User: The target is glutamyl-tRNA amidotransferase from Planctomycetota.

Target sequence: MKERITKELKDAMRSRDKRRVSVLRMLLADIINVEKSGKDFKPIDVVRGYAKKLKKTIEEYERLQIQAEIDSCNEELKIVEEFLPKQMSDEELAKVVAELLESEKPGDIGSAMKIVMGKYKDVADGRKVQALVKEMFSKGIA

Starting minibinder: GKESKEAKRARIRRLAEEGFEWYRKEFPKQLRAHEEVFEKSGPERLEELARALRLFLSRFLASFLAFIRALIEEAAQ

All structures and outcomes here come from comparing computed predictions, not from measurements.

What happens in the first trial, with R51K, L55I and F67M in the binder's second helix?

Model: Predicted binding is essentially unchanged. Lys51 keeps the salt bridge to target Glu60, though near the similarly charged Arg63. Ile55 lies against target Thr57, Glu60 and Tyr61 as leucine did, and position 67 still grazes target Arg25. The starting design remains the current lead.

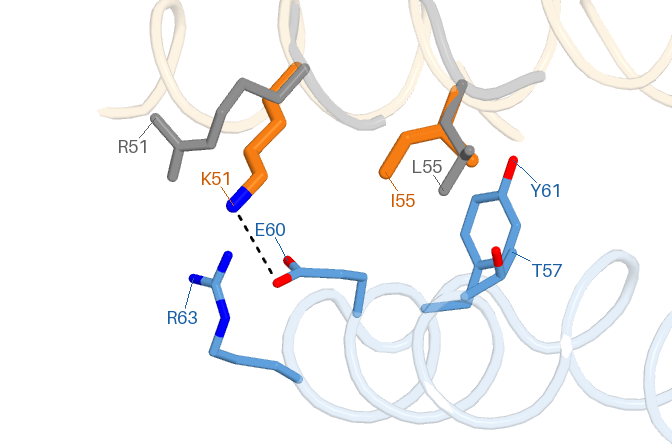
L55I and R51K beside target Thr57, Glu60, Tyr61 and Arg63, with old side chains gray, new ones orange and target residues blue. The close-ups each come from a single predicted structure, whose polar contacts are dashed; the text goes by what most predictions agree on, which may be fewer bonds.

User: What about A62K, in the same helix?

Model: It is expected to make little difference and is dropped. Lysine keeps alanine's contact with target Met26 and adds a salt bridge to Asp30, but binder His34 and Ala52 lose contacts with target Tyr61, possibly offsetting the gain.

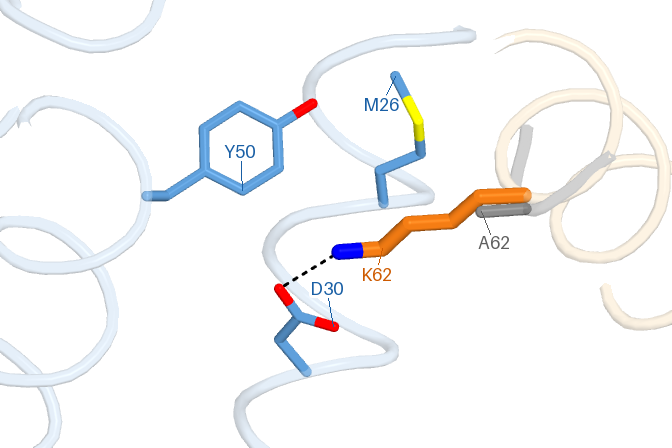
A62K with target Met26, Asp30 and Tyr50.

User: And W22K, in the first helix?

Model: Modelled binding holds steady, so the current lead stays. Tryptophan rests against target Lys18 and Arg19, whereas lysine only brushes Lys18 and Ser22. With other contacts shifting too, the ring seems dispensable.

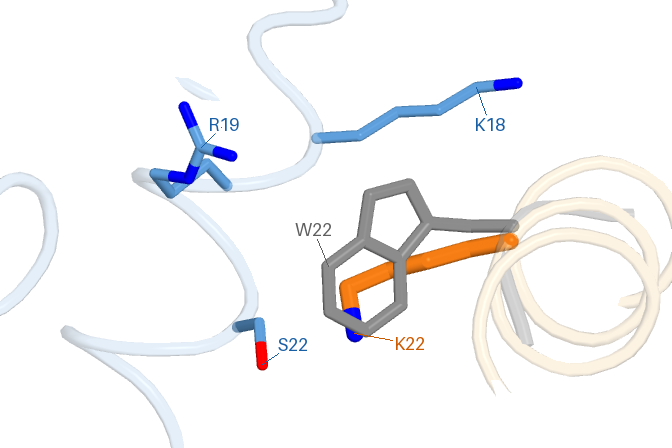
W22K with target Lys18, Arg19 and Ser22.

User: What does A66L do in the second helix?

Model: It is predicted to boost binding greatly, giving a new current lead. Alanine meets only target Arg25, while leucine also reaches Met26 and Ala29, probably burying more nonpolar surface. Elsewhere, binder Glu18 gains a salt bridge to target Lys18, and binder Ala62 loses touch with target Met26.

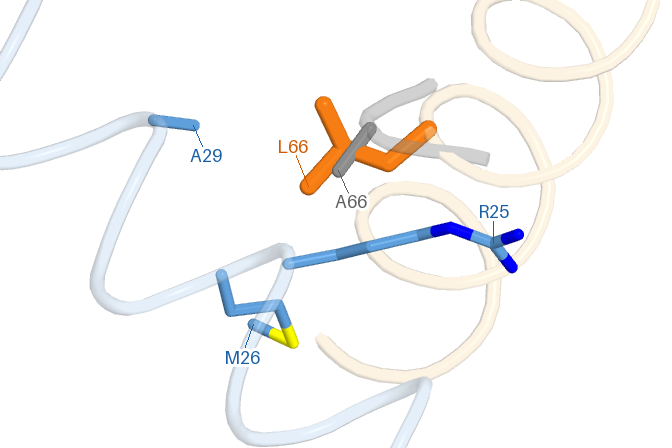
A66L with target Arg25, Met26 and Ala29.

User: How does Q30I fare in the first helix?

Model: This design is predicted to bind far more weakly and is discarded. Glutamine sits against target Ala68 and Glu69, hydrogen-bonding to the latter's backbone. Isoleucine's side chain cannot make that bond, which may matter, but the binder cannot be placed reliably enough to tell.

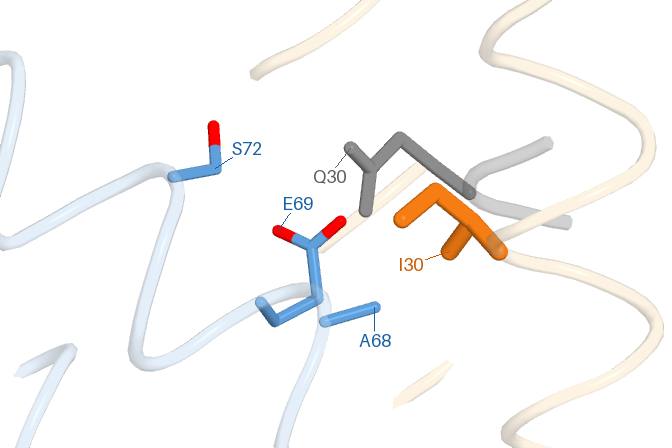
Q30I with target Ala68, Glu69 and Ser72.

User: And R45L, in the second helix?

Model: The swap is expected to hurt and is not kept. Arginine skims target Arg63 and Leu64, and leucine skims only Leu64. Binder Glu18 loses its bridge to target Lys18, but the local contacts explain little.

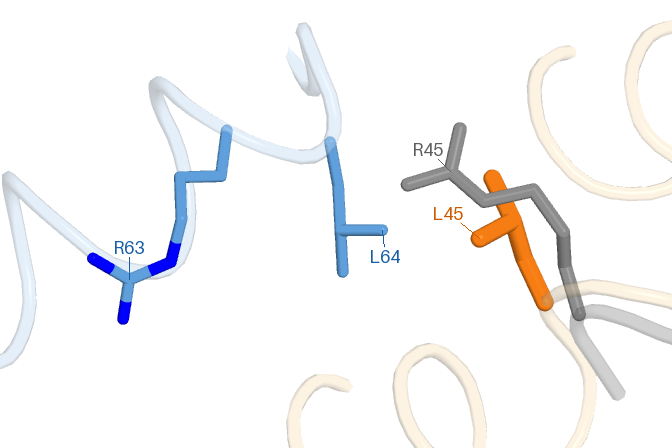
R45L with target Arg63 and Leu64.

User: What about S63L, further along?

Model: It is predicted to impair binding severely, so serine stays. Leucine still touches target Ser22 and Met26 but forfeits the hydrogen bond to Ser22, and binder Glu18 again loses target Lys18. This spot appears to suit a small polar side chain.

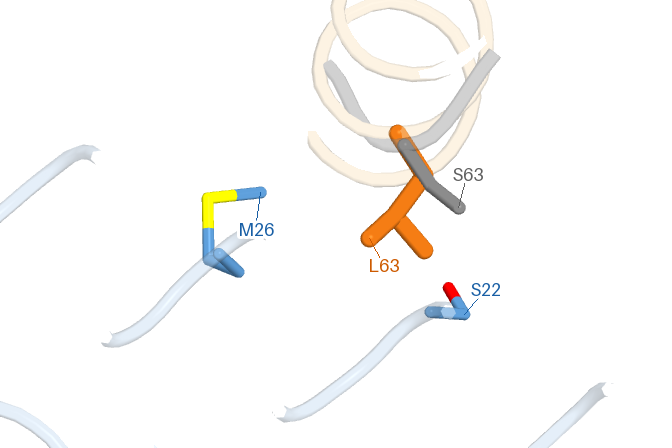
S63L with target Ser22 and Met26.

User: What comes of combining Q30R, L49A and A62K, across both helices?

Model: Together they are predicted to improve binding, and all enter the current lead. Arg30 trades glutamine's backbone hydrogen bond for a salt bridge to target Glu69 and a hydrogen bond to Ser72. Ala49 largely gives up leucine's contact with target Leu64. Lys62 reaches target Met26 and pairs with Asp30, where alanine had no stable contact. Matching the target's acidic groups plausibly helps, but no single swap can be credited, and A62K alone was neutral earlier.

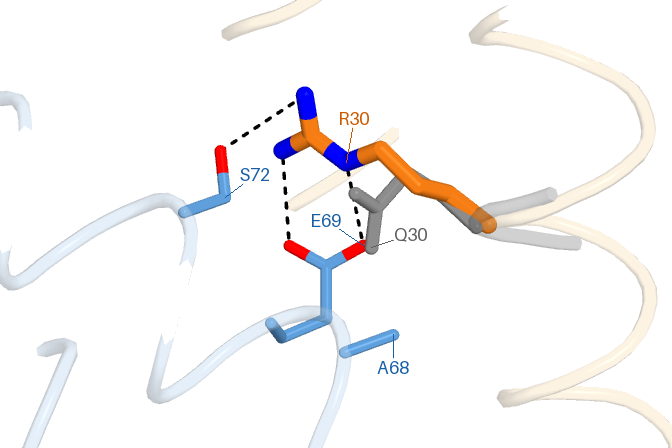
Q30R with target Ala68, Glu69 and Ser72.

User: What if R30E follows?

Model: That is predicted to diminish binding sharply, so arginine stays. No reliable bound arrangement emerges. Arginine pairs with target Glu69, and glutamate would presumably repel it.

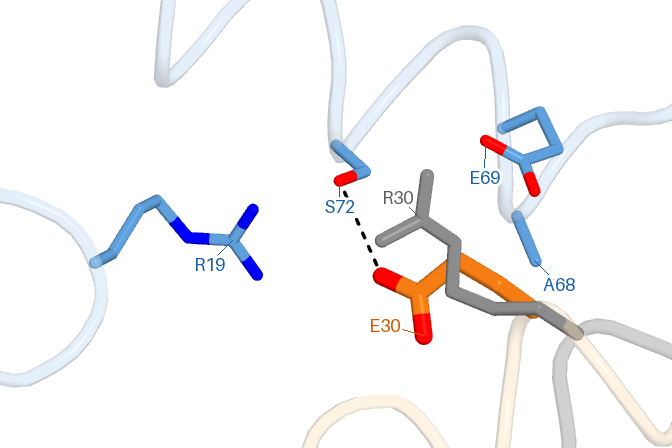
R30E with target Arg19, Ala68, Glu69 and Ser72.

User: And R59L, in the second helix?

Model: The variant is predicted to bind more weakly and is set aside. Arginine's salt bridge to target Glu76 gives way to a glancing contact with Met26, probably too little to replace the charge pair.

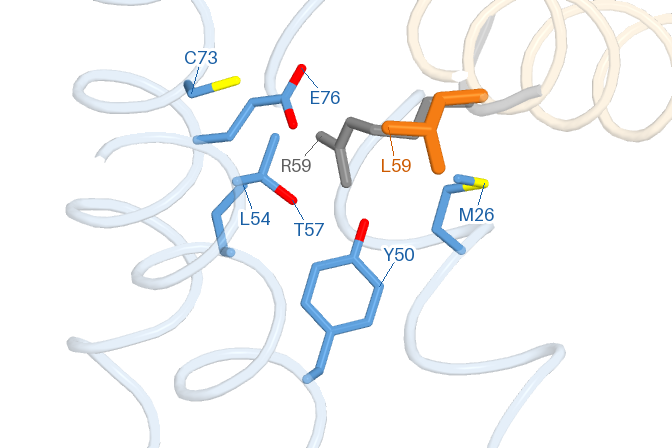
R59L with target Met26, Thr57, Glu76 and their neighbours.

User: What does P28N do in the first helix?

Model: This design is predicted to bind more tightly and becomes the current lead. Neither residue touches the target consistently. Nearby, binder Glu26 gains a salt bridge to target Arg19, binder Lys29 approaches that same positive charge, and binder Arg30 settles against target Ser72. Proline disrupts helices, so removing it may position these neighbours better.

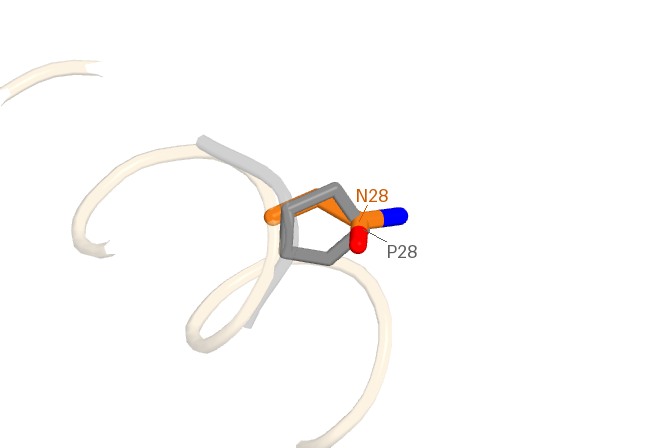
P28N, with no target residue near enough to draw.

User: How about A10K, earlier in that helix?

Model: No real change in binding is predicted, and alanine stays. Neither side chain has a lasting target contact, so the added charge probably finds no partner.

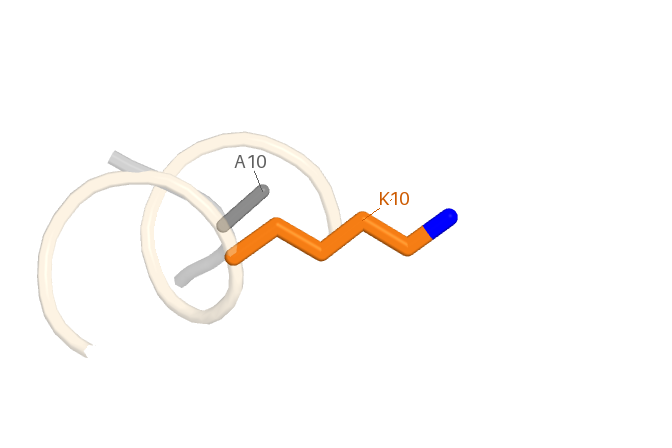
A10K, with no target residue in drawing range.

User: And K29V, also in the first helix?

Model: It is expected neither to help nor to hurt, and is left out. Valine removes a positive charge near target Arg19 and lightly touches Ala68, suggesting that any repulsion there costs little.

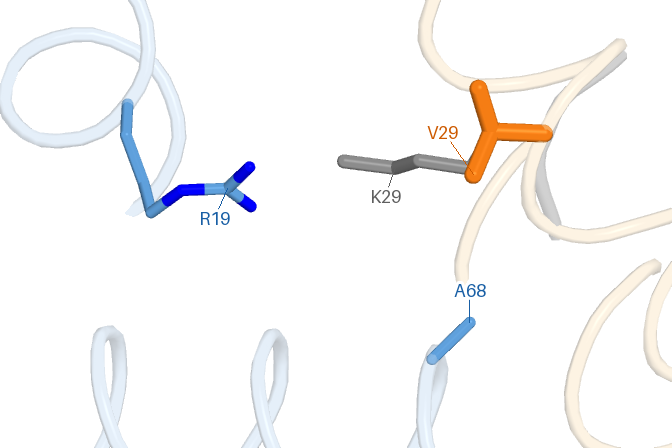
K29V with target Arg19 and Ala68.

User: What happens with Y23Q in the first helix, plus L66F and F67I in the second?

Model: The combination is expected to hurt badly and is dropped. Positions 23 and 67 still just graze target Ser22 and Arg25, respectively, and Phe66 meets the same residues as leucine. However, hydrogen bonds disappear from binder Ser63 to target Ser22 and from binder His34 to target Glu69. The bulkier ring might displace the binder, but this trial cannot separate the swaps.

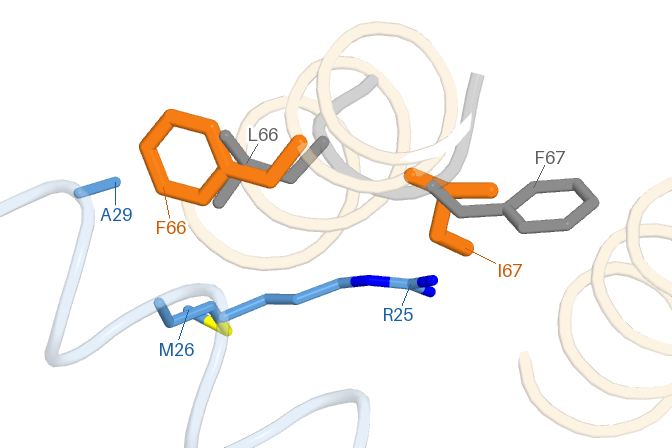
L66F and F67I with target Arg25, Met26 and Ala29.

User: What about R45K, R51K and R69Q, all in the second helix?

Model: Predicted binding stays level, and the current lead stands. Lys45 loses arginine's hydrogen bond to the backbone of target Arg63, Lys51 loses the bridge to target Glu60, and Gln69 gains a faint contact with target Arg25. The lost interactions seem to contribute little.

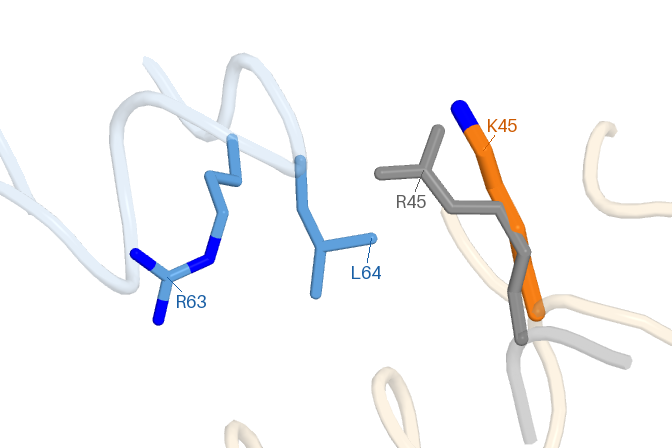
R45K with target Arg63 and Leu64.

User: And E48S, in that same helix?

Model: Binding is expected to be much the same, so glutamate stays. Serine keeps the contact with target Leu64 but loses the salt bridge to Arg63, which therefore looks optional.

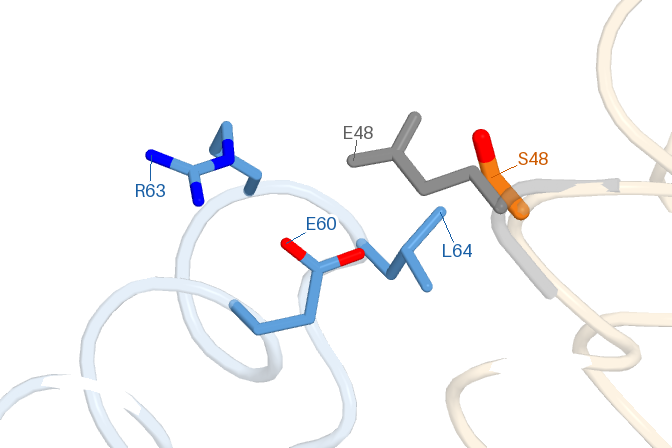
E48S with target Glu60, Arg63 and Leu64.

User: Which design comes out best, and what does this target want?

Model: The best carries P28N, Q30R, L49A, A62K and A66L, and is predicted to bind far more tightly than the start, with a confidently modelled interface.

Final sequence: GKESKEAKRARIRRLAEEGFEWYRKEFNKRLRAHEEVFEKSGPERLEEAARALRLFLSRFLKSFLLFIRALIEEAAQ

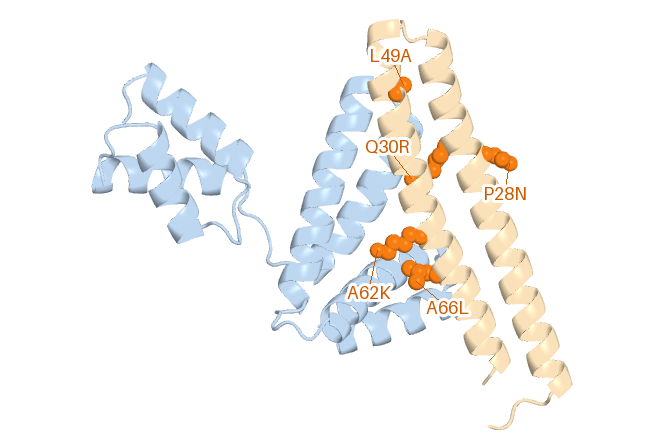
The final complex, with the target pale blue, the binder pale orange and changed side chains as orange spheres.

The predictions favor leucine at binder position 66, against target Arg25, Met26 and Ala29, and a small hydrogen-bonding residue at binder position 63, facing target Ser22. They also favor arginines at binder positions 30 and 59, opposite target Glu69 and Glu76, and asparagine over proline at binder position 28. Binder Lys62 complements target Asp30, though its individual benefit is unproven. Binder positions 10, 22, 29, 48 and 51 tolerate the swaps tried, while 45 accepts lysine better than leucine.

They disfavor isoleucine or glutamate at binder position 30, leucine at 59 or 63, and the combination of Y23Q, L66F and F67I. Overall, added nonpolar bulk is expected to help where it reaches uncovered nonpolar surface, and to hurt where it replaces an important polar contact.